Side-chain edits to an antibody Fv against a Micromonospora SCP-2 family protein

An arginine on an exposed strand, flanked by nearby aspartates and a second arginine, formed the centre of the site. The target was an SCP-2 sterol transfer family protein from Micromonospora, and the binder was an antibody Fv. All structures and binding effects here were computed, and would need confirming by experiment.

Target sequence: MTATSAFFDRLTVAGQDPRFSKVCGSVRFDIRDGDHLDQWLLDIDHGRMRVTRSGAPATTVIMVSARVADAMARGEVNGLAAITRGEILVDGDLGLALRIGRLFPREPEPPEHGGRDDGRDAARNDGPDGGG

Starting binder: VH: EVKLHQSGAELVNPGASVKISCKAPGYTFNSNRVEWVKQRPGHGLEWIGEIITANGNTNYNEKFKDKATFTADTSSNTAYMQLSSLTSDDSAVYYCAKFSFEYWGQGTTVTVSS VL: DIELTQSPSSMYASLGERVTITCKASQDISKNLNWFQQKPGKSPKTLIYHASQLSDGVPSRFSGSGSGQDYSLIISSLEFEDMGIYYCLQNKQYPLTFGGGTKLELK

Predicted structure:
């Protein structure tokens, strides 16, 4: 199981995300690994979510390599930075694509105090933000 | 609860066309996908195809590509399906649905007279 | 096209009985399978999505299972309002296809 497929399985089991309560739309992820194209379709209706393995039309298509998709699913790559570098291409509603970035995990913020035993740094901001 | 409202029953002659509407009163389709399904008496369900209402992108079942035409009117939040060159095989109940079939219209009965 | 074969095509069952309906796909559909209930004169209603996920408001006596090509819908204890026709749908690949239906009648 790839990190990407595990990410989509978690969305399916959750079935909703309250942070998306005002969002309606469809996003297709076109994930390329060499000559292979793996497609995931995410439908969102007022926070409810349904994921299918589908090449269906969508209002927004996110085009990305399997490597970058896995890195995003592991919280290792920021979505907005990847878009700026040209590693993610968006066709359609860019705003929806950026909101989708909030579904991806982020590396935990380190504690603000010097109670860090493992070399982690202090917290950067007051909220989780995927910075899509 | 979202309820999809379809236009009323149609009795039509062979060779004619019919246009079925699908709307969610008080609820916008936005960029959502609308599915169209056929159900003949004594038969199961057949997927006709789908449309993204905001941009008009479509995907048709090959069986219906020369039979059905999908359109949408974003100003009225209404999806349409036109059925052309009607024959007795087109007599059926037609449904619209959205959000991976979580919401369904009440159905539109089309009867093609012989 | 992916064909879905439902079994049985019809059945009679008693109140309180455990009911199992199967759906077999002609190829692996990787849990991309929904179950629907249609009562007489009504539109279909989604019961299960992604093989095993219960839709909102559906009673817990309904469950779904399966993987690969083989899927089941289970009603743990049949109630009067469960009479109707049950359909499976695959959404793995286009065209989307439905099973032939299973008519469930009270014995």
């Amino acid at each position: 199981m790839t990190a990407t497929s595990a990410f989509f399985d978690r969305l399916t089991v959750a079935g909703q995300d309250p942070r998306f309560s005002k969002v309606c739309g469809s996003v297709r992820f076109d994930i390329r690994d060499g000559d292979h194209l793996d497609q995931w379709l995410l439908d969102i209706d007022h926070g409810r979510m349904r994921v299918t393995r589908s090449g269906a039309p969508a209002t927004t298509v996110i085009m990305v390599s399997a490597r970058v998709a896995d890195a995003m699913a592991r919280g290792e790559v920021n979505g907005l930075a990847a878009i700026t570098r040209g590693e993610i291409l968006v066709d359609g509603d860019l705003g929806l694509a950026l909101r989708i970035g909030r579904l991806f995990p982020r590396e935990p913020e380190p504690p603000e105090h010097g109670g860090r035993d493992d070399g982690r740094d202090a917290a950067r901001n007051d909220g989780p933000d995927g910075g899509g | 609860e979202v309820k999809l409202h379809q236009s009323g029953a149609e009795l039509v002659n062979p060779g004619a066309s019919v246009k079925i509407s699908c709307k969610a009163p008080g609820y916008t389709f936005n960029s959502n996908r609308v599915e169209w399904v056929k159900q003949r008496p004594g038969h199961g369900l057949e997927w006709i195809g789908e449309i993204i209402t905001a941009n008009g992108n479509t995907n048709y079942n090959e069986k219906f590509k020369d039979k059905a035409t999908f359109t949408a009117d974003t100003s009225s939040n209404t999806a349409y399906m036109q059925l052309s060159s009607l024959t007795s095989d087109d007599s059926a109940v037609y449904y619209c649905a959205k959000f991976s079939f979580e919401y369904w219209g009440q159905g539109t009965t089309v009867t093609v007279s012989s | 096209d992916i064909e879905l074969t439902q079994s049985p095509s019809s059945m009679y069952a008693s109140l309180g009985e455990r009911v199992t309906i199967t759906c077999k796909a002609s190829q692996d559909i990787s849990k991309n399978l929904n179950w629907f209930q249609q009562k007489p004169g009504k539109s279909p209603k989604t019961l299960i999505y992604h093989a095993s996920q219960l839709s909102d408001g559906v009673p817990s006596r309904f469950s779904g299972s399966g993987s690969g090509q083989d899927y089941s819908l289970i009603i743990s204890s049949l109630e009067f309002e469960d009479m109707g026709i049950y359909y499976c749908l695959q959404n793995k690949q286009y065209p989307l296809t439905f099973g032939g239906g299973t008519k469930l009648e009270l014995k």

Numbering was sequential along each chain, not by an antibody scheme. Initially, target Arg50 was surrounded by heavy-chain Phe99, Ser100 and Glu102 of CDR-H3 and by light-chain framework Tyr49. Each trial was built on and compared with the baseline, the best design so far, which changed only when a variant beat it.

In trial 1, the heavy-chain Phe99Ile and light-chain Tyr49His variant was predicted to lose much affinity. No reliable pose emerged. Phe99 had lain across target Asp43 to Asp45 and Arg48 to Arg50, and Tyr49 against Arg50. Either smaller replacement may have covered this surface poorly.

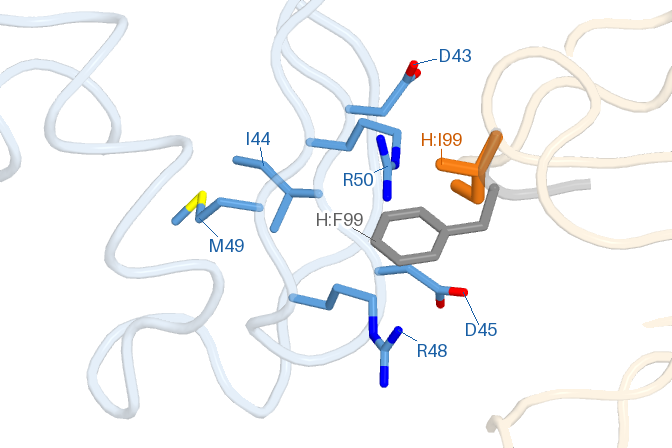
Heavy-chain Phe99Ile near target Asp43, Asp45 and Arg50, with the old side chain gray, the new one orange and target residues blue. The close-ups each come from a single predicted structure, whose polar contacts are dashed; the description keeps to bonds found in a majority of the models.

In trial 2, heavy-chain Lys98Val, Phe99Trp and Tyr103Phe were predicted to underperform the baseline by far. The complex could not be modelled confidently. These CDR-H3 edits removed the lysine charge paired with target Asp45 and the tyrosine hydroxyl at Asp45 and Arg48, while enlarging the central ring. Their effects could not be separated.

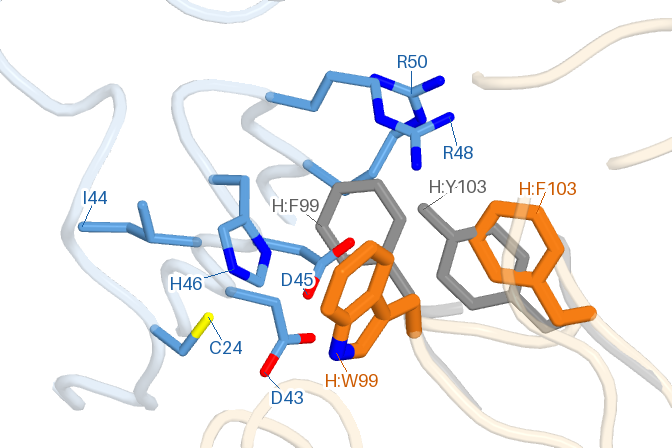
Heavy-chain Phe99Trp and Tyr103Phe, overlaid on the earlier pose, near target Asp43, Asp45 and Arg48.

In trial 3, with heavy-chain Arg33Gly and Glu102Gly and light-chain Tyr49Trp, the interface was predicted to bind far worse. Its geometry was uncertain. The glycines deleted two salt bridges, from CDR-H1 Arg33 to target Asp43 and from Glu102 to target Arg50, a plausible cost on so charged a surface.

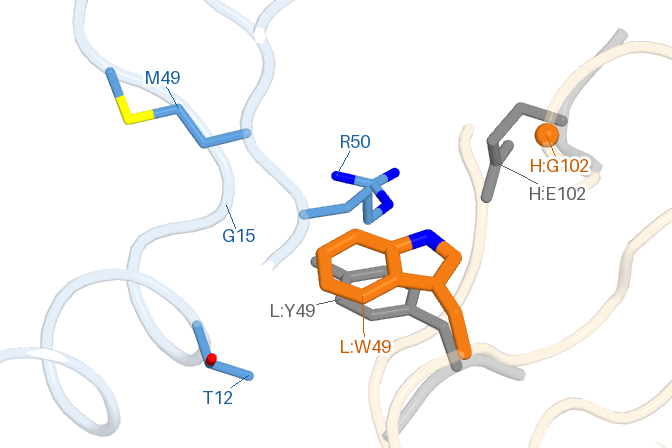
Light-chain Tyr49Trp and heavy-chain Glu102Gly, overlaid on the earlier pose, near target Thr12 and Arg50.

In trial 4, the heavy-chain Tyr27Gly and light-chain Tyr49Val variant lost much of its predicted affinity. No dependable placement was found. Tyr27 in CDR-H1 had hydrogen-bonded to target Asp45 and rested on His46. Glycine could do neither, and valine was probably too short to replace Tyr49 against target Arg50.

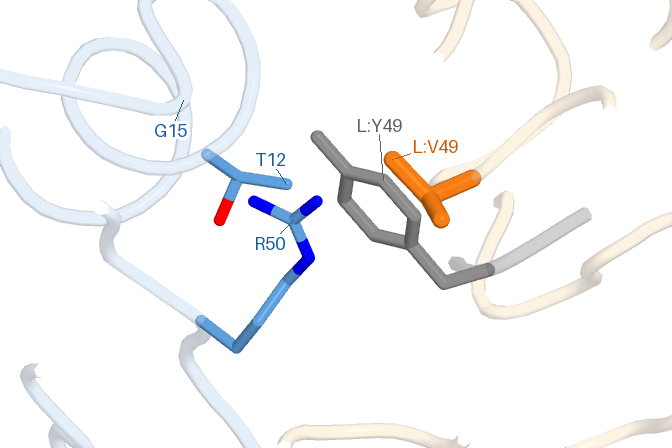
Light-chain Tyr49Val near target Thr12, Gly15 and Arg50.

In trial 5, heavy-chain Asn32Glu and Phe99Leu were predicted to roughly match the baseline. Leucine kept the phenylalanine's contacts except target Met49, suggesting that aromaticity was not essential. Glu32 in CDR-H1 gave up a hydrogen bond to the target Gly25 backbone and brought negative charge near Asp45, which also lost its bond to heavy-chain Tyr103. New packing of heavy-chain Asn57 on target Pro57 and light-chain Asp56 on target Arg48 may have compensated.

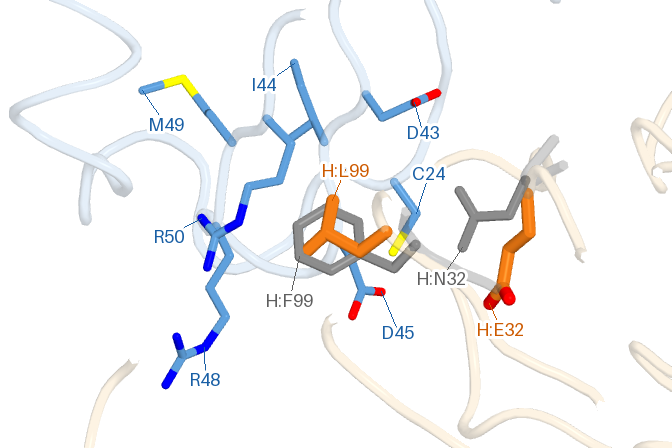
Heavy-chain Phe99Leu and Asn32Glu near target Cys24, Asp45 and Arg50.

In trial 6, with heavy-chain Tyr27Trp, Arg33His and Tyr103Trp, predicted binding was far worse. The pose was unresolved. Both hydroxyls available to target Asp45 were gone, and histidine, shorter and mostly neutral, was unlikely to sustain the salt bridge to Asp43.

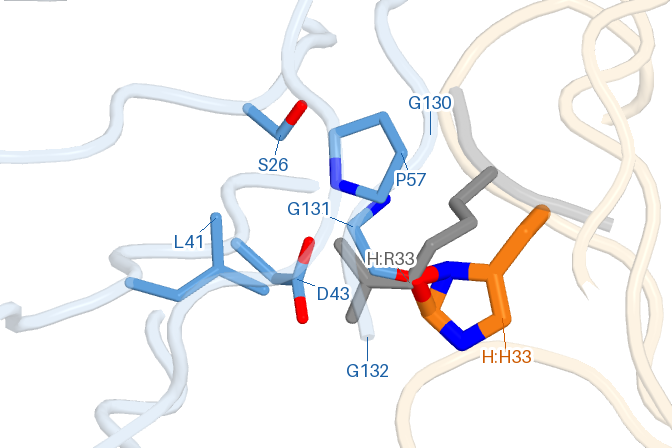
Heavy-chain Arg33His near target Leu41, Asp43 and Pro57.

In trial 7, the light-chain Asn91Ser and Tyr94Phe variant was predicted to keep about the same affinity. In CDR-L3, the shorter serine only grazed target Thr52, whereas phenylalanine retained Ala56 and added Gly55. Heavy-chain Asn57 also packed against target Pro57. The Tyr94 hydroxyl seemed dispensable, although gains and losses may have cancelled.

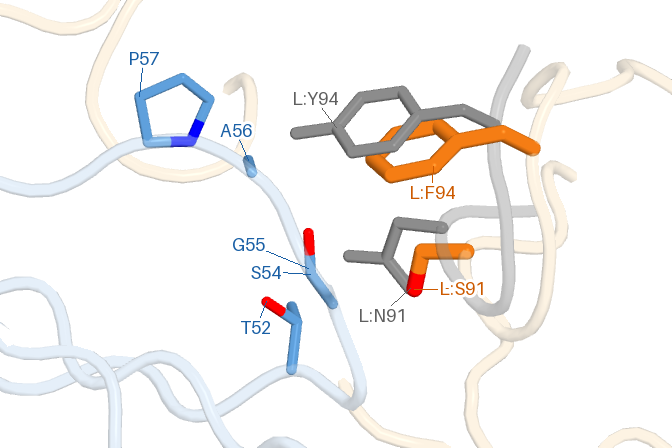
Light-chain Tyr94Phe and Asn91Ser near target Thr52, Gly55 and Ala56.

In trial 8, heavy-chain Asn32Tyr and Glu102Met with light-chain Gln53Lys were predicted to fall far below the baseline. No trustworthy complex resulted. Methionine could not form the salt bridge to target Arg50, tyrosine added bulk by the Gly25 backbone, and lysine put charge where CDR-L2 had met Thr12 and Val13. Any of these could have contributed.

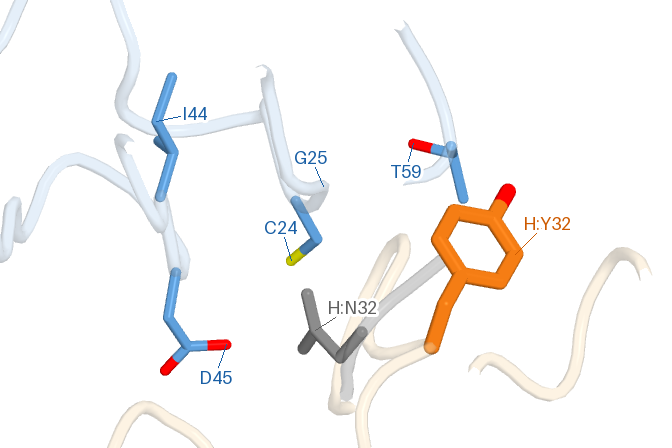
Heavy-chain Asn32Tyr, overlaid on the earlier pose, near target Cys24, Gly25 and Asp45.

In trial 9, with light-chain Asn32Gln and Lys92Arg, the interface was predicted to bind better. Asn32 in CDR-L1 had only packed on target Arg53; the longer glutamine also reached Thr52 and hydrogen-bonded to the Arg53 backbone. In CDR-L3, Arg92 lay against Arg53, which lysine had scarcely reached. The added contact apparently outweighed the closeness of two positive charges, and both edits entered the baseline.

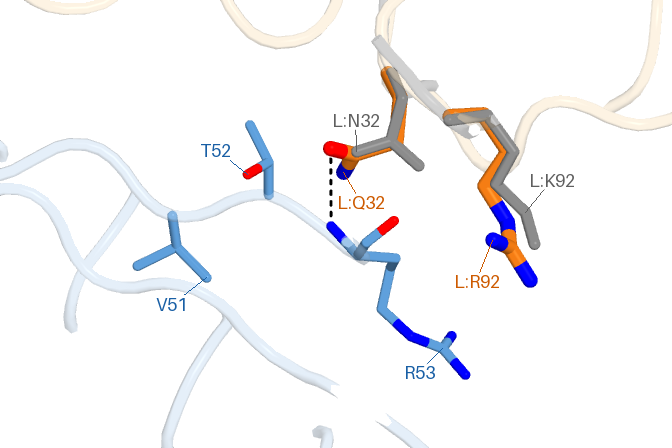
Light-chain Asn32Gln and Lys92Arg near target Val51, Thr52 and Arg53.

In trial 10, the heavy-chain Ser100Ile and light-chain Tyr49Phe variant was predicted to lose affinity. Both residues still packed on target Arg50, but phenylalanine lacked the hydrogen bond that Tyr49 made to it in the current baseline. Isoleucine additionally touched target Asp43, and its nonpolar bulk may have suited that carboxylate poorly.

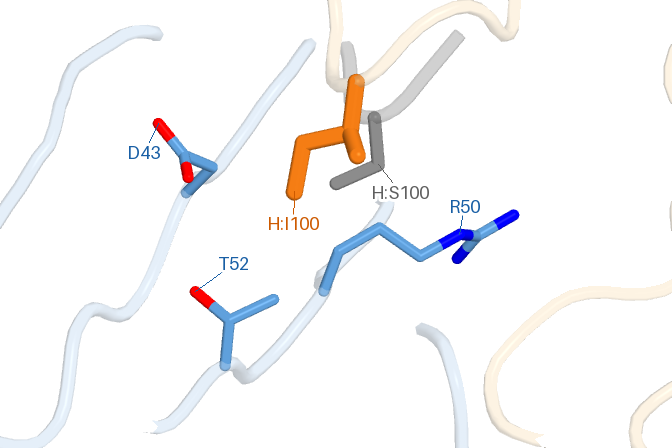
Heavy-chain Ser100Ile near target Asp43, Arg50 and Thr52.

In trial 11, heavy-chain Tyr27Asn and Arg33Thr with light-chain His50Ser were predicted to trail the baseline widely. The binder could not be placed with confidence. Tyr27 now made little contact, and CDR-L2 His50 rested on target Thr12. Arg33 had engaged target Leu41, Asp43 and the Pro57 backbone, making its loss a likely, though unproven, contributor.

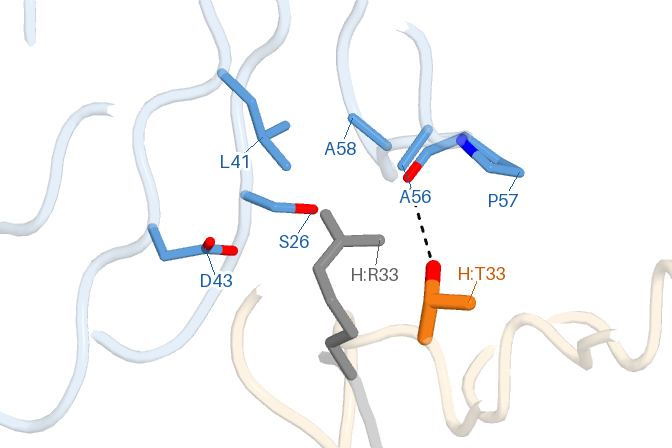
Heavy-chain Arg33Thr near target Leu41, Asp43 and Pro57.

In trial 12, with heavy-chain Glu50Leu, Ile52Val and Ser100Ala, predicted binding improved. In CDR-H2, Glu50 had hardly reached target Ala56 and Pro57, whereas leucine packed on the proline, a nonpolar ring presumably better served by hydrocarbon than by charge. Val52 kept its contact with that ring, and Ala100 stayed against target Arg50. Heavy-chain Arg33 lost its bond to the target Pro57 backbone. All three edits were carried forward.

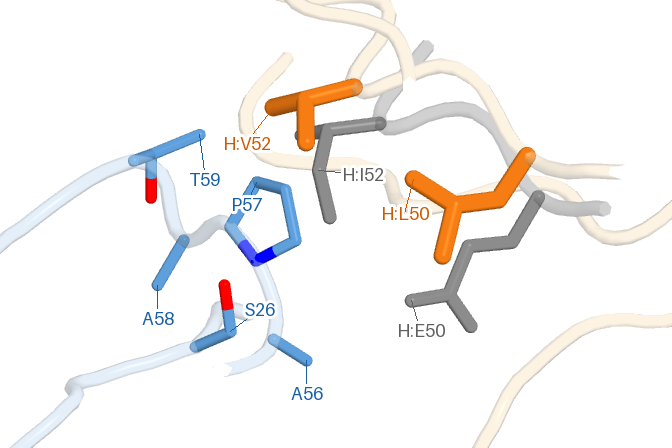
Heavy-chain Ile52Val and Glu50Leu near target Ala56, Pro57 and Thr59.

In trial 13, the heavy-chain Arg33Asn and Tyr103Leu variant had lower predicted affinity. Asparagine traded the salt bridge with target Asp43 for a hydrogen bond to the Pro57 backbone. Leucine lost the tyrosine's bonds to Asp45 and Arg48, and heavy-chain Glu102 lost a salt bridge to Arg48. New contacts from heavy-chain Ser31 to target Cys24 and heavy-chain Asn59 to target Pro57 apparently could not compensate.

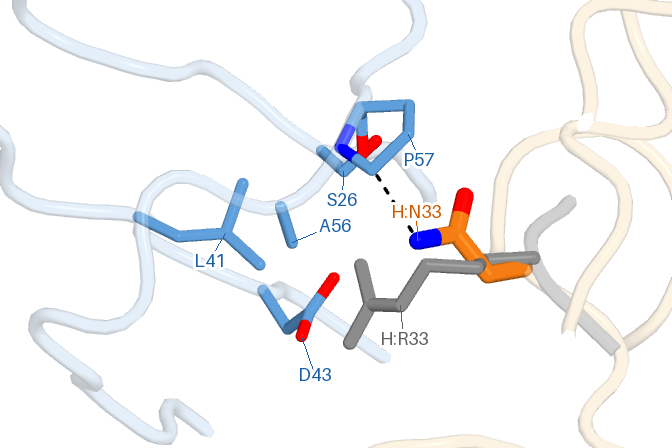
Heavy-chain Arg33Asn near target Ser26, Asp43 and Pro57.

In trial 14, light-chain Tyr49Met and His50Leu were predicted to underperform the baseline greatly. They still packed on target Arg50 and Thr12, respectively. However, the hydrogen bond Tyr49 now made to the Thr12 backbone disappeared, as did one from light-chain Arg92 to the target Arg53 backbone. These losses only partly explained so large a drop.

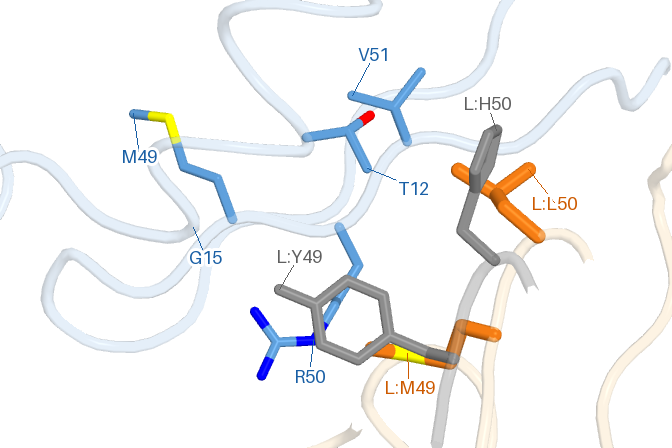
Light-chain Tyr49Met and His50Leu near target Thr12, Met49 and Arg50.

In trial 15, with heavy-chain Thr53Pro and Asn57Leu, the interface was predicted to bind better. Leu57 in CDR-H2 packed on target Pro57, which asparagine had only brushed. Position 53 made no lasting contact before or after, although proline may have stiffened the loop. Heavy-chain Ser31 gained packing on target Cys24 and a backbone hydrogen bond with Ser26. Both edits were kept, their separate contributions unknown.

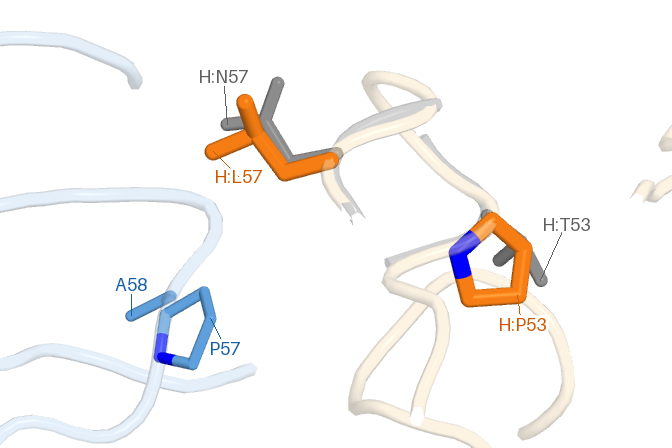
Heavy-chain Asn57Leu and Thr53Pro near target Pro57 and Ala58.

In trial 16, the heavy-chain Tyr27Lys and Phe99Tyr variant was predicted to lose affinity. Lysine gave up the contact with target His46. Tyr99 retained target Asp43 to Asp45 but lost Arg48 to Arg50, perhaps because its hydroxyl shifted the ring. Light-chain Tyr49 gained hydrogen bonds to target Arg50 and the Thr12 backbone, seemingly too little to offset this.

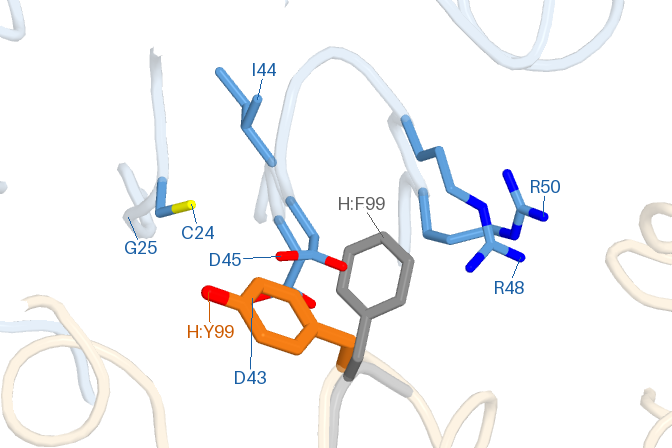
Heavy-chain Phe99Tyr near target Asp43, Asp45, Arg48 and Arg50.

The best design was that of trial 15, with a confidently modelled interface and far better predicted binding than the start. It carried heavy-chain Glu50Leu, Ile52Val, Thr53Pro, Asn57Leu and Ser100Ala, and light-chain Asn32Gln and Lys92Arg.

Final binder: VH: EVKLHQSGAELVNPGASVKISCKAPGYTFNSNRVEWVKQRPGHGLEWIGLIVPANGLTNYNEKFKDKATFTADTSSNTAYMQLSSLTSDDSAVYYCAKFAFEYWGQGTTVTVSS VL: DIELTQSPSSMYASLGERVTITCKASQDISKQLNWFQQKPGKSPKTLIYHASQLSDGVPSRFSGSGSGQDYSLIISSLEFEDMGIYYCLQNRQYPLTFGGGTKLELK

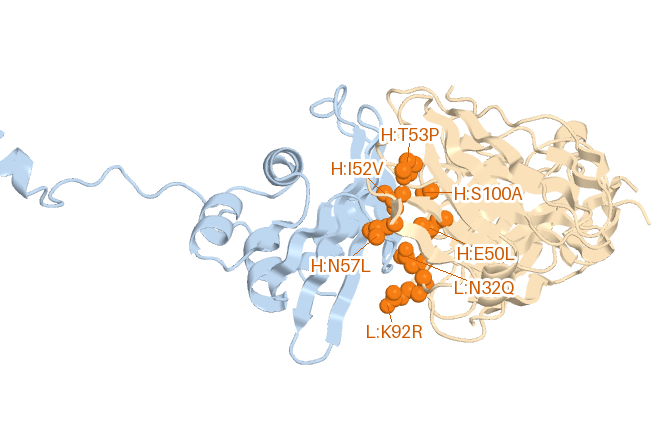
The final complex, with the target pale blue, the binder pale orange and side chains differing from the start as orange spheres.

Because edits came in groups, the preferences at single positions remained inferences. At the centre, the predictions favored heavy-chain Phe99 across the target's strands, with leucine tolerated, and a small residue at heavy-chain position 100. Around these, they favored complementary polar groups: heavy-chain Arg33 for target Asp43, Glu102 for Arg48 and Arg50, and Tyr103 for Asp45 and Arg48. Tyrosine was preferred at light-chain position 49 against target Arg50, and at heavy-chain position 27 against target His46.

At the edges, the predictions favored aliphatic residues at heavy-chain positions 50, 52 and 57 around target Pro57, and long hydrogen-bonding side chains at light-chain positions 32 and 92 that reached the target Arg53 backbone. They disfavored every set that replaced heavy-chain Tyr27, Arg33, Glu102 or Tyr103 or light-chain Tyr49, or that put isoleucine, tryptophan or tyrosine at heavy-chain position 99.